# Reading a minibinder interface on a heavy-metal-associated domain

A methionine lies midway along a strand, beside a helix rich in glutamates. This is our site on the target, a heavy-metal-associated domain-containing protein from Nocardiaceae.

Target sequence: MFTSNYRVTGMTCGHCEASITEEVGELAEVESMVVSAASGTLTVVGTPALHESDVIAAVRQAGYSAVADPSSSHHS

Starting 80-residue minibinder: QSLRARRRSMRRYRRRWLRGGRLEEIEVLFGENIVIIEAPGLAMIFARVSSEMQAMVRRIVETEESAEAAFEALRRLLMR

This is the structural model for those sequences.
């Protein structure tokens, strides 16, 4: 399993977390995730087949913007 | 079935604390091999969570003295 971190902008409403988890949770490669609106972060644990671009696209589908944290891939 | 539709059918457990004049709240949703943990400003989803692990999740939320303590214990239990 690989852990990847993202900075997410636009999470100013009280329901952003649900929208993000719905879209990112549809990715088959995702095993778990943590979304914090207070810190503007998303942490995703997934299989090696998970591409960062797929996560970023899912966040965009939820209505927000994400960028991968530089040097964010860590083995768990 | 979409995660949104699955969320509607999950069992919900909600706990509230009153801490220093502030209301703290956690809601946990339990589904088939999945747990969703929600609070204002935070959401966590875990797949492949057995019924035994789900019971531990519920016990943590039921017994911890604050939302922060519950989150710390839940992260330790569920994050790898």
């Amino acid at each position: 399993m690989f852990t990847s971190n993202y900075r997410v902008t636009g999470m100013t409403c009280g329901h952003c977390e649900a929208s993000i988890t719905e879209e990112v949770g549809e990715l088959a490669e995702v095993e778990s995730m943590v979304v914090s609106a207070a810190s503007g972060t998303l942490t995703v644990v997934g299989t090696p087949a998970l591409h960062e671009s797929d996560v970023i696209a899912a966040v965009r589908q939820a209505g927000y913007s994400a960028v991968a944290d530089p040097s964010s891939s860590h083995h768990s | 079935q979409s995660l949104r539709a699955r969320r509607r059918s999950m069992r919900r457990y909600r706990r509230r604390w009153l801490r220093g004049g502030r209301l703290e709240e956690i809601e946990v949703l339990f589904g088939e091999n999945i747990v969703i943990i929600e609070a204002p400003g935070l959401a966590m989803i875990f797949a492949r969570v057995s019924s035994e692990m789900q019971a531990m999740v519920r016990r943590i939320v039921e017994t911890e003295e604050s939302a922060e303590a519950a989150f710390e214990a839940l992260r330790r239990l569920l994050m790898r």

All structures and effects here come from calculation, with no experiment behind them.

Initially, the binder's fourth strand pairs its backbone with the target's: binder A43, I45 and A47 meet target V35, M33 and E31, respectively. The binder's first helix reaches target E22 and E26. Each candidate makes one swap in the incumbent, the best binder so far.

## R4K

Binder R4, in the first helix, forms a salt bridge with target E22. What happens with lysine?

Prediction: The calculation has no real preference, so R4 stays. Lysine only grazes E22, but its positive charge may still suit this acidic helix.

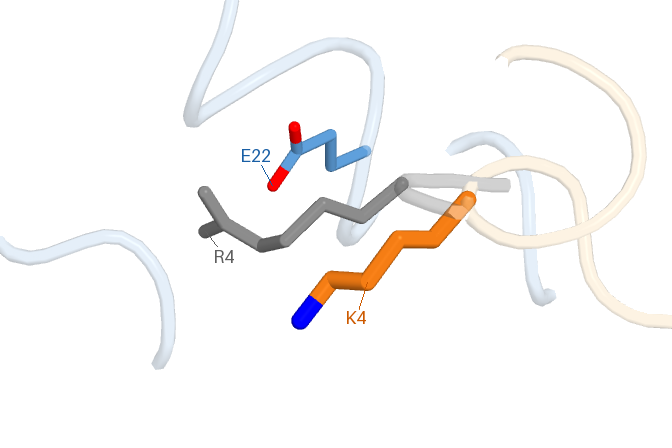
R4K beside target E22, with the old side chain gray, the new one orange and the target blue. Throughout, dashed lines are the polar contacts of just the one model drawn; some don't hold up in repeat predictions, and the text doesn't count them.

## R80Y

The binder's last residue, R80, has no lasting contact with the target. Does tyrosine change anything?

Prediction: Computed binding is about the same, and R80 remains. Tyrosine finds no steady partner either.

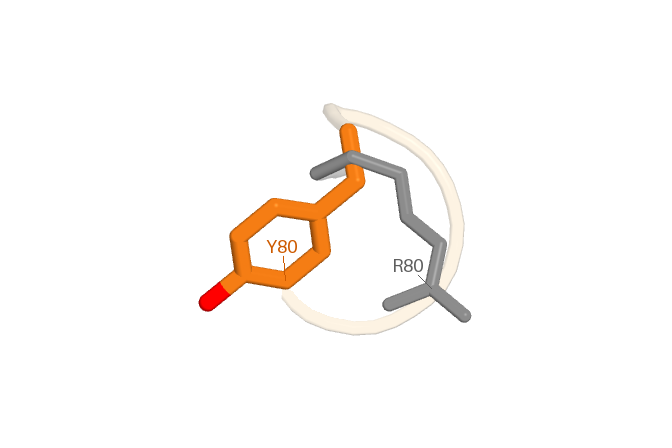
R80Y, with no target residue near enough to draw.

## A47K

Binder A47 meets target E31 backbone to backbone. What does a long, charged lysine do here?

Prediction: This candidate is predicted to bind far more tightly and becomes the incumbent. K47 keeps the pairing, rests against target V30 and E31, and hydrogen-bonds to the backbone of G25, L27 and V30. Its ammonium group probably satisfies carbonyls left exposed where the target helix ends.

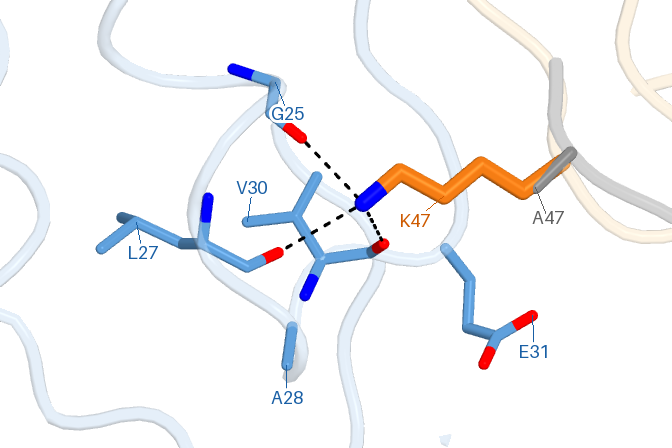
A47K with target G25, L27, V30 and E31.

## K47M

Binder K47 now bonds to the backbone of target G25, L27 and V30. How does methionine, similarly long but uncharged, compare?

Prediction: The swap is disfavored by the calculation. M47 touches target G25 and E31 and keeps the strand pairing, but its side chain cannot donate hydrogen bonds. Length alone seems insufficient.

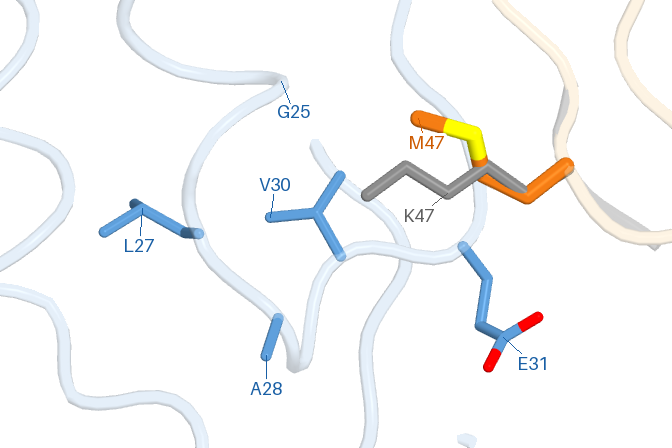
K47M with target G25, L27, V30 and E31.

## K47H

What if histidine, also a donor, faces the target backbone that K47 reaches at G25, L27 and V30?

Prediction: Weaker binding is predicted. Of those partners, histidine bonds only to G25, perhaps because its rigid ring offers less reach.

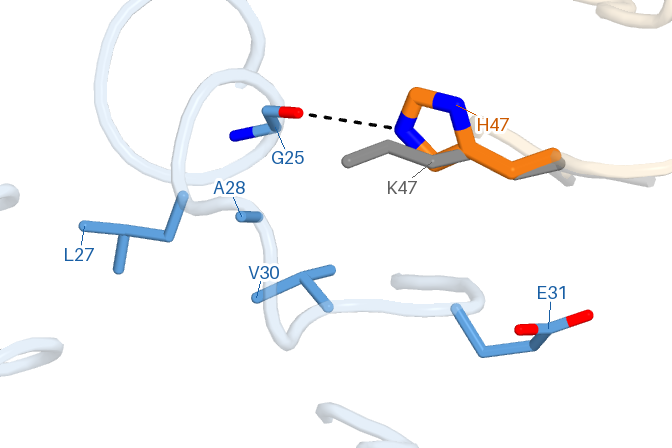
K47H with target G25, L27, V30 and E31.

## K47Q

Glutamine is flexible, polar and neutral. How does it fare in place of K47, against that same target backbone?

Prediction: It is predicted to destabilize the complex, so K47 stays. Q47 retains only the pairing and packing with target E31. In this pose, a neutral amide apparently substitutes poorly for lysine's charged tip.

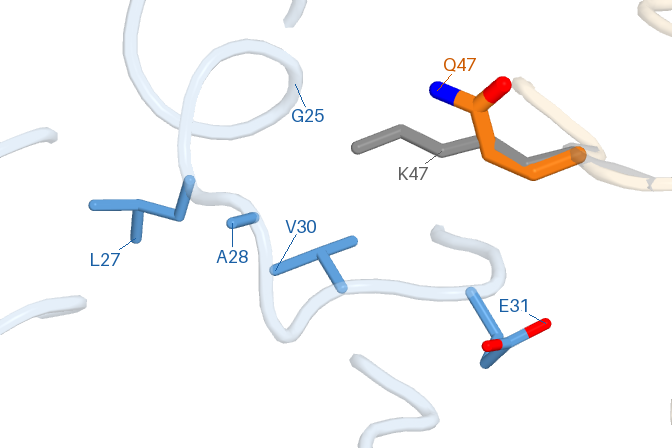
K47Q with target G25, L27, V30 and E31.

## I45M

Binder I45 lies against target T21 and M33 and pairs with the M33 backbone. What follows from an unbranched methionine?

Prediction: The calculation favors it, and M45 joins K47 in the incumbent. It keeps those contacts and adds target S32, while binder R7 and I36 settle against target E22 and T21. Flexibility may allow a closer fit.

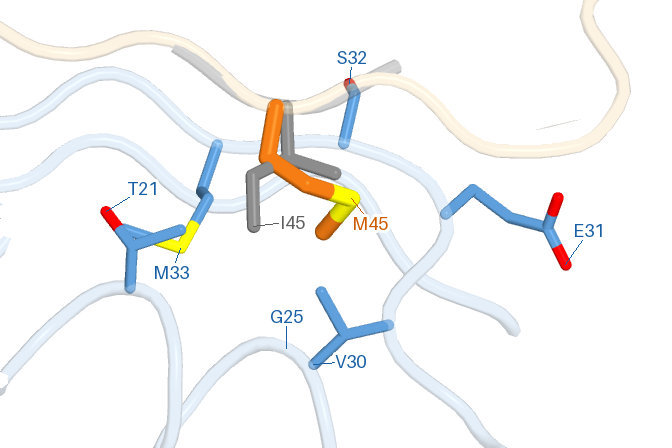
I45M with target T21, S32 and M33.

## M45N

Binder M45 touches target T21, S32 and M33. What would a shorter, polar asparagine do?

Prediction: This candidate is predicted to bind far more weakly, and M45 is retained. N45 holds on to M33 alone, and binder I36 also loses target T21. The patch seems to need nonpolar bulk.

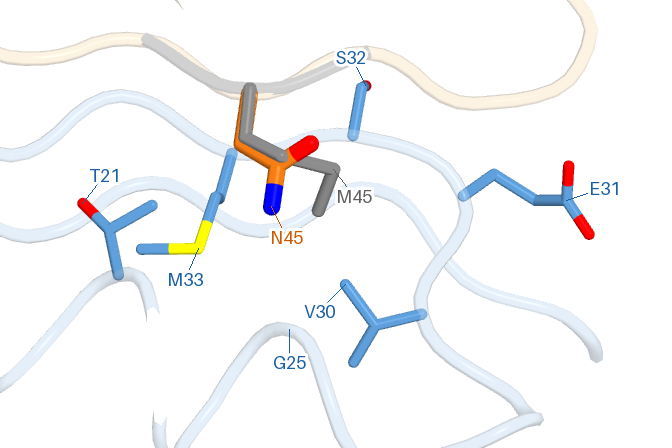
M45N with target T21, S32 and M33.

## I36L

From the binder's third strand, I36 leans on target T21. Does its isomer leucine behave differently?

Prediction: Modelled stability hardly moves, so I36 stays. Leucine merely brushes T21, suggesting that this contact contributes little.

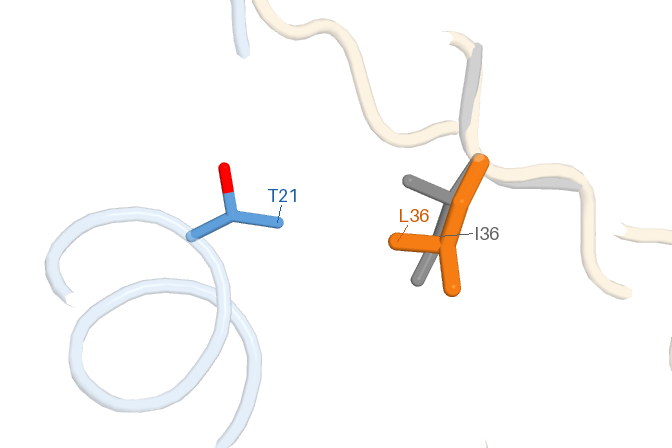
I36L beside target T21.

## R75V

R75, in the binder's third helix, skims target V34. What about a small hydrophobic valine?

Prediction: The swap is neither favored nor disfavored, and is set aside. Valine makes no lasting contact, but there was probably little to lose.

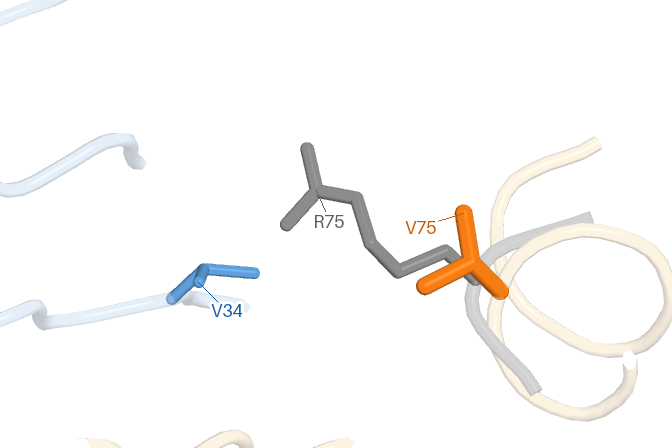
R75V beside target V34.

## G41L

Binder G41, in the loop before the fourth strand, hydrogen-bonds through its backbone to target E17 and A37. What happens when it becomes leucine?

Prediction: The calculation strongly disfavors this candidate and cannot place it reliably, so there are no new contacts to interpret. The loop may need glycine's small size or backbone freedom. G41 stays.

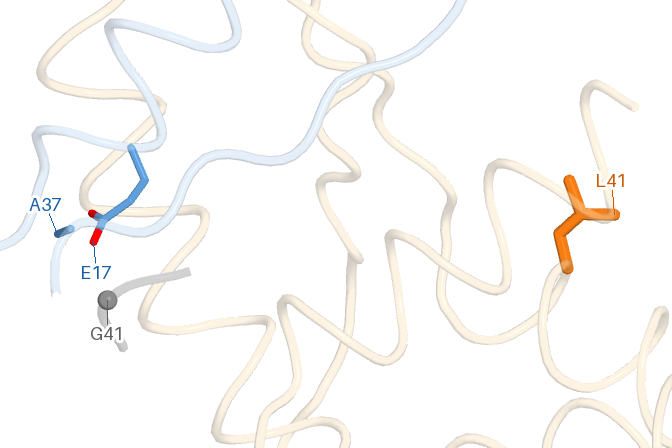
G41L laid onto the incumbent's pose, near target E17 and A37.

## S2K

Binder S2, near the chain's start, makes glancing contact with target E26. What does lysine do beside that acid?

Prediction: Predicted binding is essentially unchanged, leaving S2 in place. Lysine likewise only grazes E26; nearby opposite charges need not form a salt bridge.

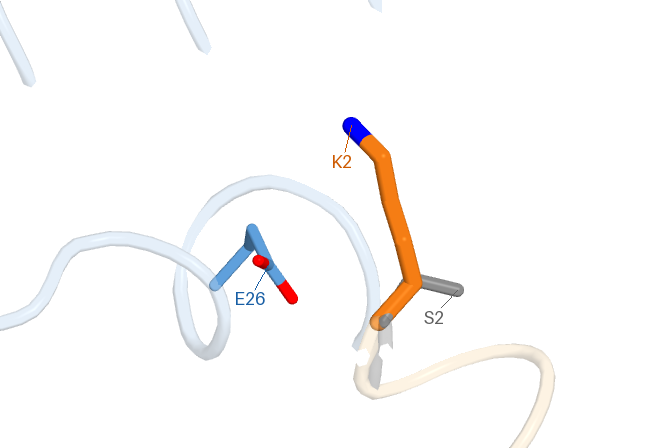
S2K beside target E26.

## K47A

Binder K47 still bonds to the backbone of target G25, L27 and V30 and pairs with E31. With M45 present, what does returning to alanine do?

Prediction: The swap is predicted to stabilize the complex, and this candidate becomes the incumbent. The pose shifts: A47 rests on target S32, and binder G41 releases target E17 and A37.

The strand pairing has slid by one residue, so binder M44, F46 and R48 now meet target V35, M33 and E31. R48 also takes over the bonds to target G25, L27 and V30. That plausibly explains why lysine is dispensable here: the helix end still receives a positively charged donor.

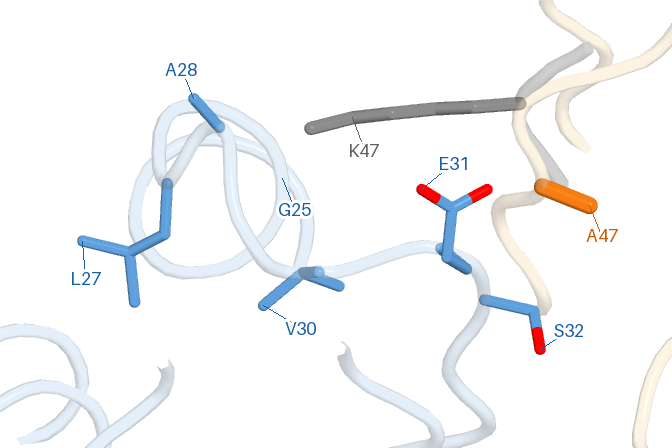
K47A with target G25, L27, V30, E31 and S32.

## M44Q

In the shifted pose, binder M44 covers target E17, A18 and T21 and pairs with V35. How does glutamine, similar in size but polar, compare?

Prediction: It is heavily disfavored, and M44 remains. No dependable pose emerges to explain why, though burying an amide against the helix may be costly.

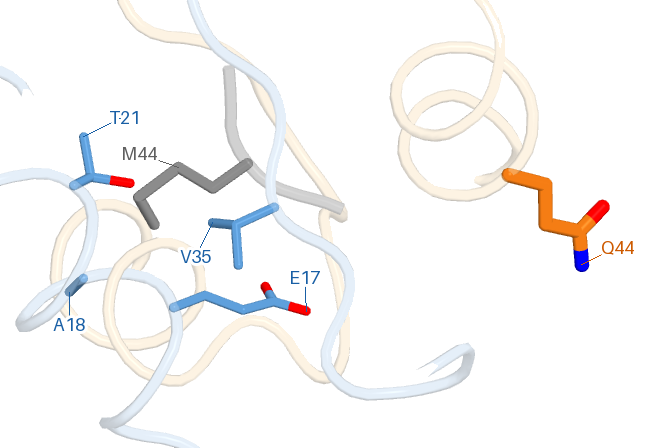
M44Q laid onto the incumbent's pose, near target E17, A18, T21 and V35.

## M44F

And if phenylalanine replaces M44 against target E17, A18 and T21?

Prediction: The two are predicted to bind about equally, so the incumbent stands. F44 loses T21 but keeps E17, A18 and the V35 pairing. Hydrophobic character appears to matter more than exact shape.

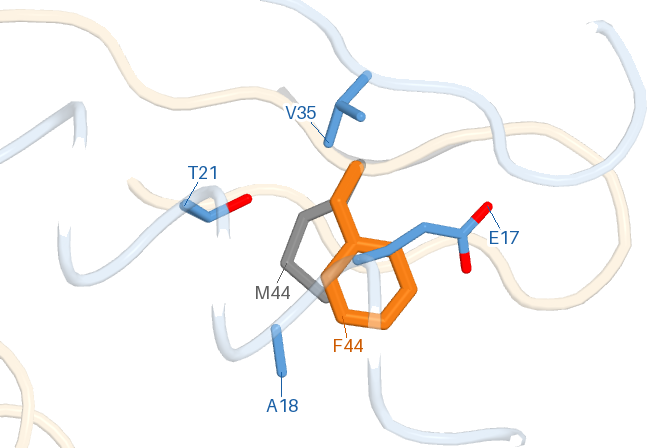
M44F with target E17, A18, T21 and V35.

## F46Y

Binder F46 sits against target G25 and M33, pairing with the latter. What does tyrosine's hydroxyl change?

Prediction: The calculation finds a near tie, and F46 stays. Y46 adds contacts with target T21 and V30, while binder R48 loses its bond to target G25. Gains and losses may cancel.

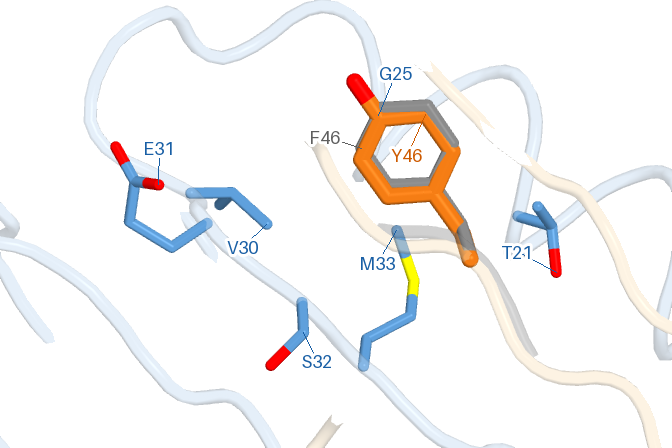
F46Y with target T21, G25, V30 and M33.

## R4M

Binder R4 both lies against target E22 and forms a salt bridge with it. What happens with uncharged methionine?

Prediction: Much weaker binding is predicted. M4 still touches E22, but the bridge is gone, the pose shifts, and binder M44 loses target E17. The charge pair probably helps hold the binder in position.

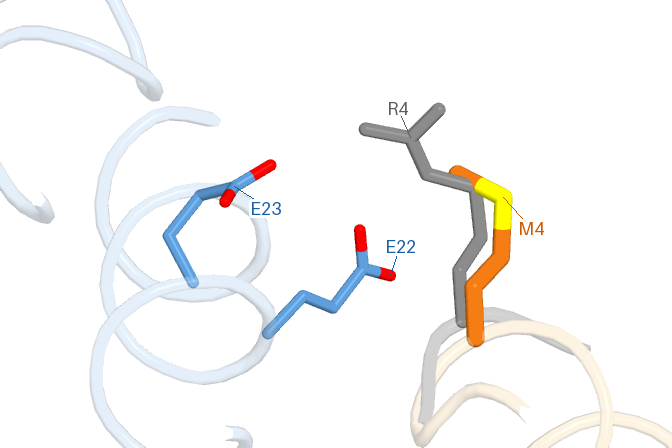
R4M with target E22 and E23.

## R4Y

Tyrosine offers a ring and a hydroxyl. How does it fare where R4 bridges to target E22?

Prediction: It is predicted to destabilize the complex greatly, so R4 is kept. Y4 contacts E22 without a salt bridge, and the pose again moves. Charge looks like the common thread, since lysine is tolerated, although that comparison uses the earlier pose.

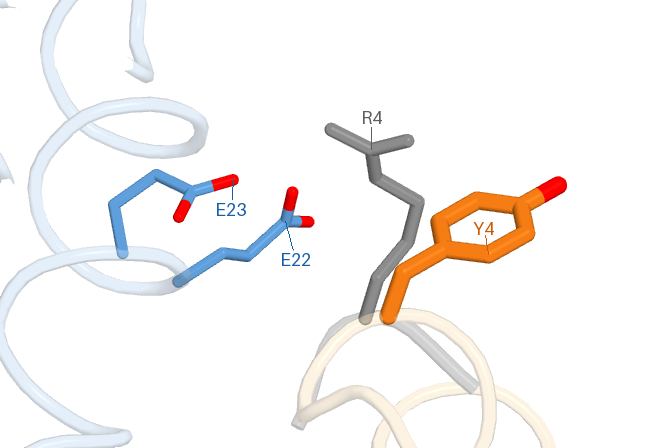
R4Y with target E22 and E23.

## M79V

M79, in the binder's tail, spreads across target S32, M33, V34 and T43. What does a compact valine do?

Prediction: Computed stability is much the same, and M79 stays. Valine keeps all but S32, and binder R75 gains a hydrogen bond to target T43, possibly compensating.

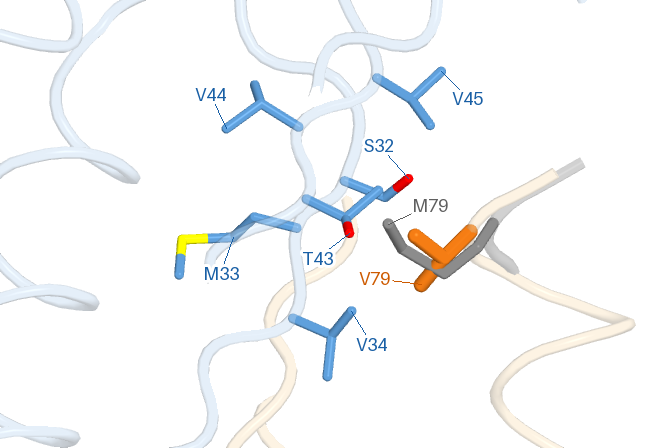
M79V with target S32, M33, V34 and T43.

## What does this target want?

The best design overall is the K47A candidate, predicted to bind far more tightly than the start. Because position 47 has returned to alanine, I45M is its only net change.

Final sequence: QSLRARRRSMRRYRRRWLRGGRLEEIEVLFGENIVIIEAPGLAMMFARVSSEMQAMVRRIVETEESAEAAFEALRRLLMR

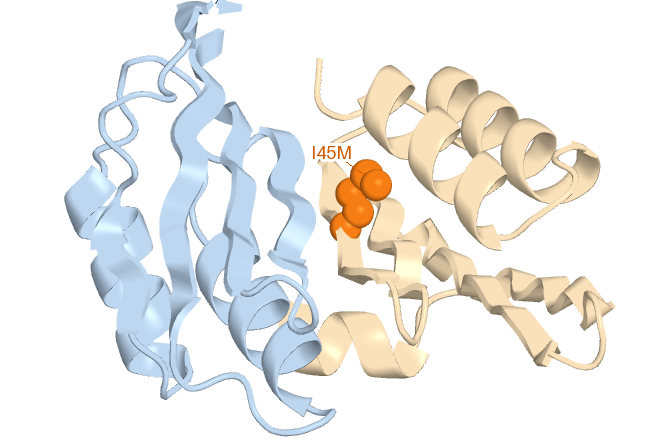
The final complex, with the target pale blue, the binder pale orange and the I45M side chain as orange spheres.

The predictions favor a binder strand paired with target E31, M33 and V35 and carrying substantial nonpolar side chains: methionine or phenylalanine at 44, methionine at 45, and phenylalanine or tyrosine at 46. In the final pose, positions 44 and 46 face the target helix, while binder M45, F71, R75 and M79 gather around target V34.

They also favor positive charge in two places. Binder R4, accompanied by R7, bridges to target E22. A long donor reaches the target backbone at G25, L27 and V30, supplied by binder K47 or R48 according to the strand register.

The calculations argue against polar amides at 44 or 45, an uncharged residue at 4 and, at least in the earlier pose, leucine in place of G41. Since the register can slide, each preference should be read together with the pose in which it is predicted.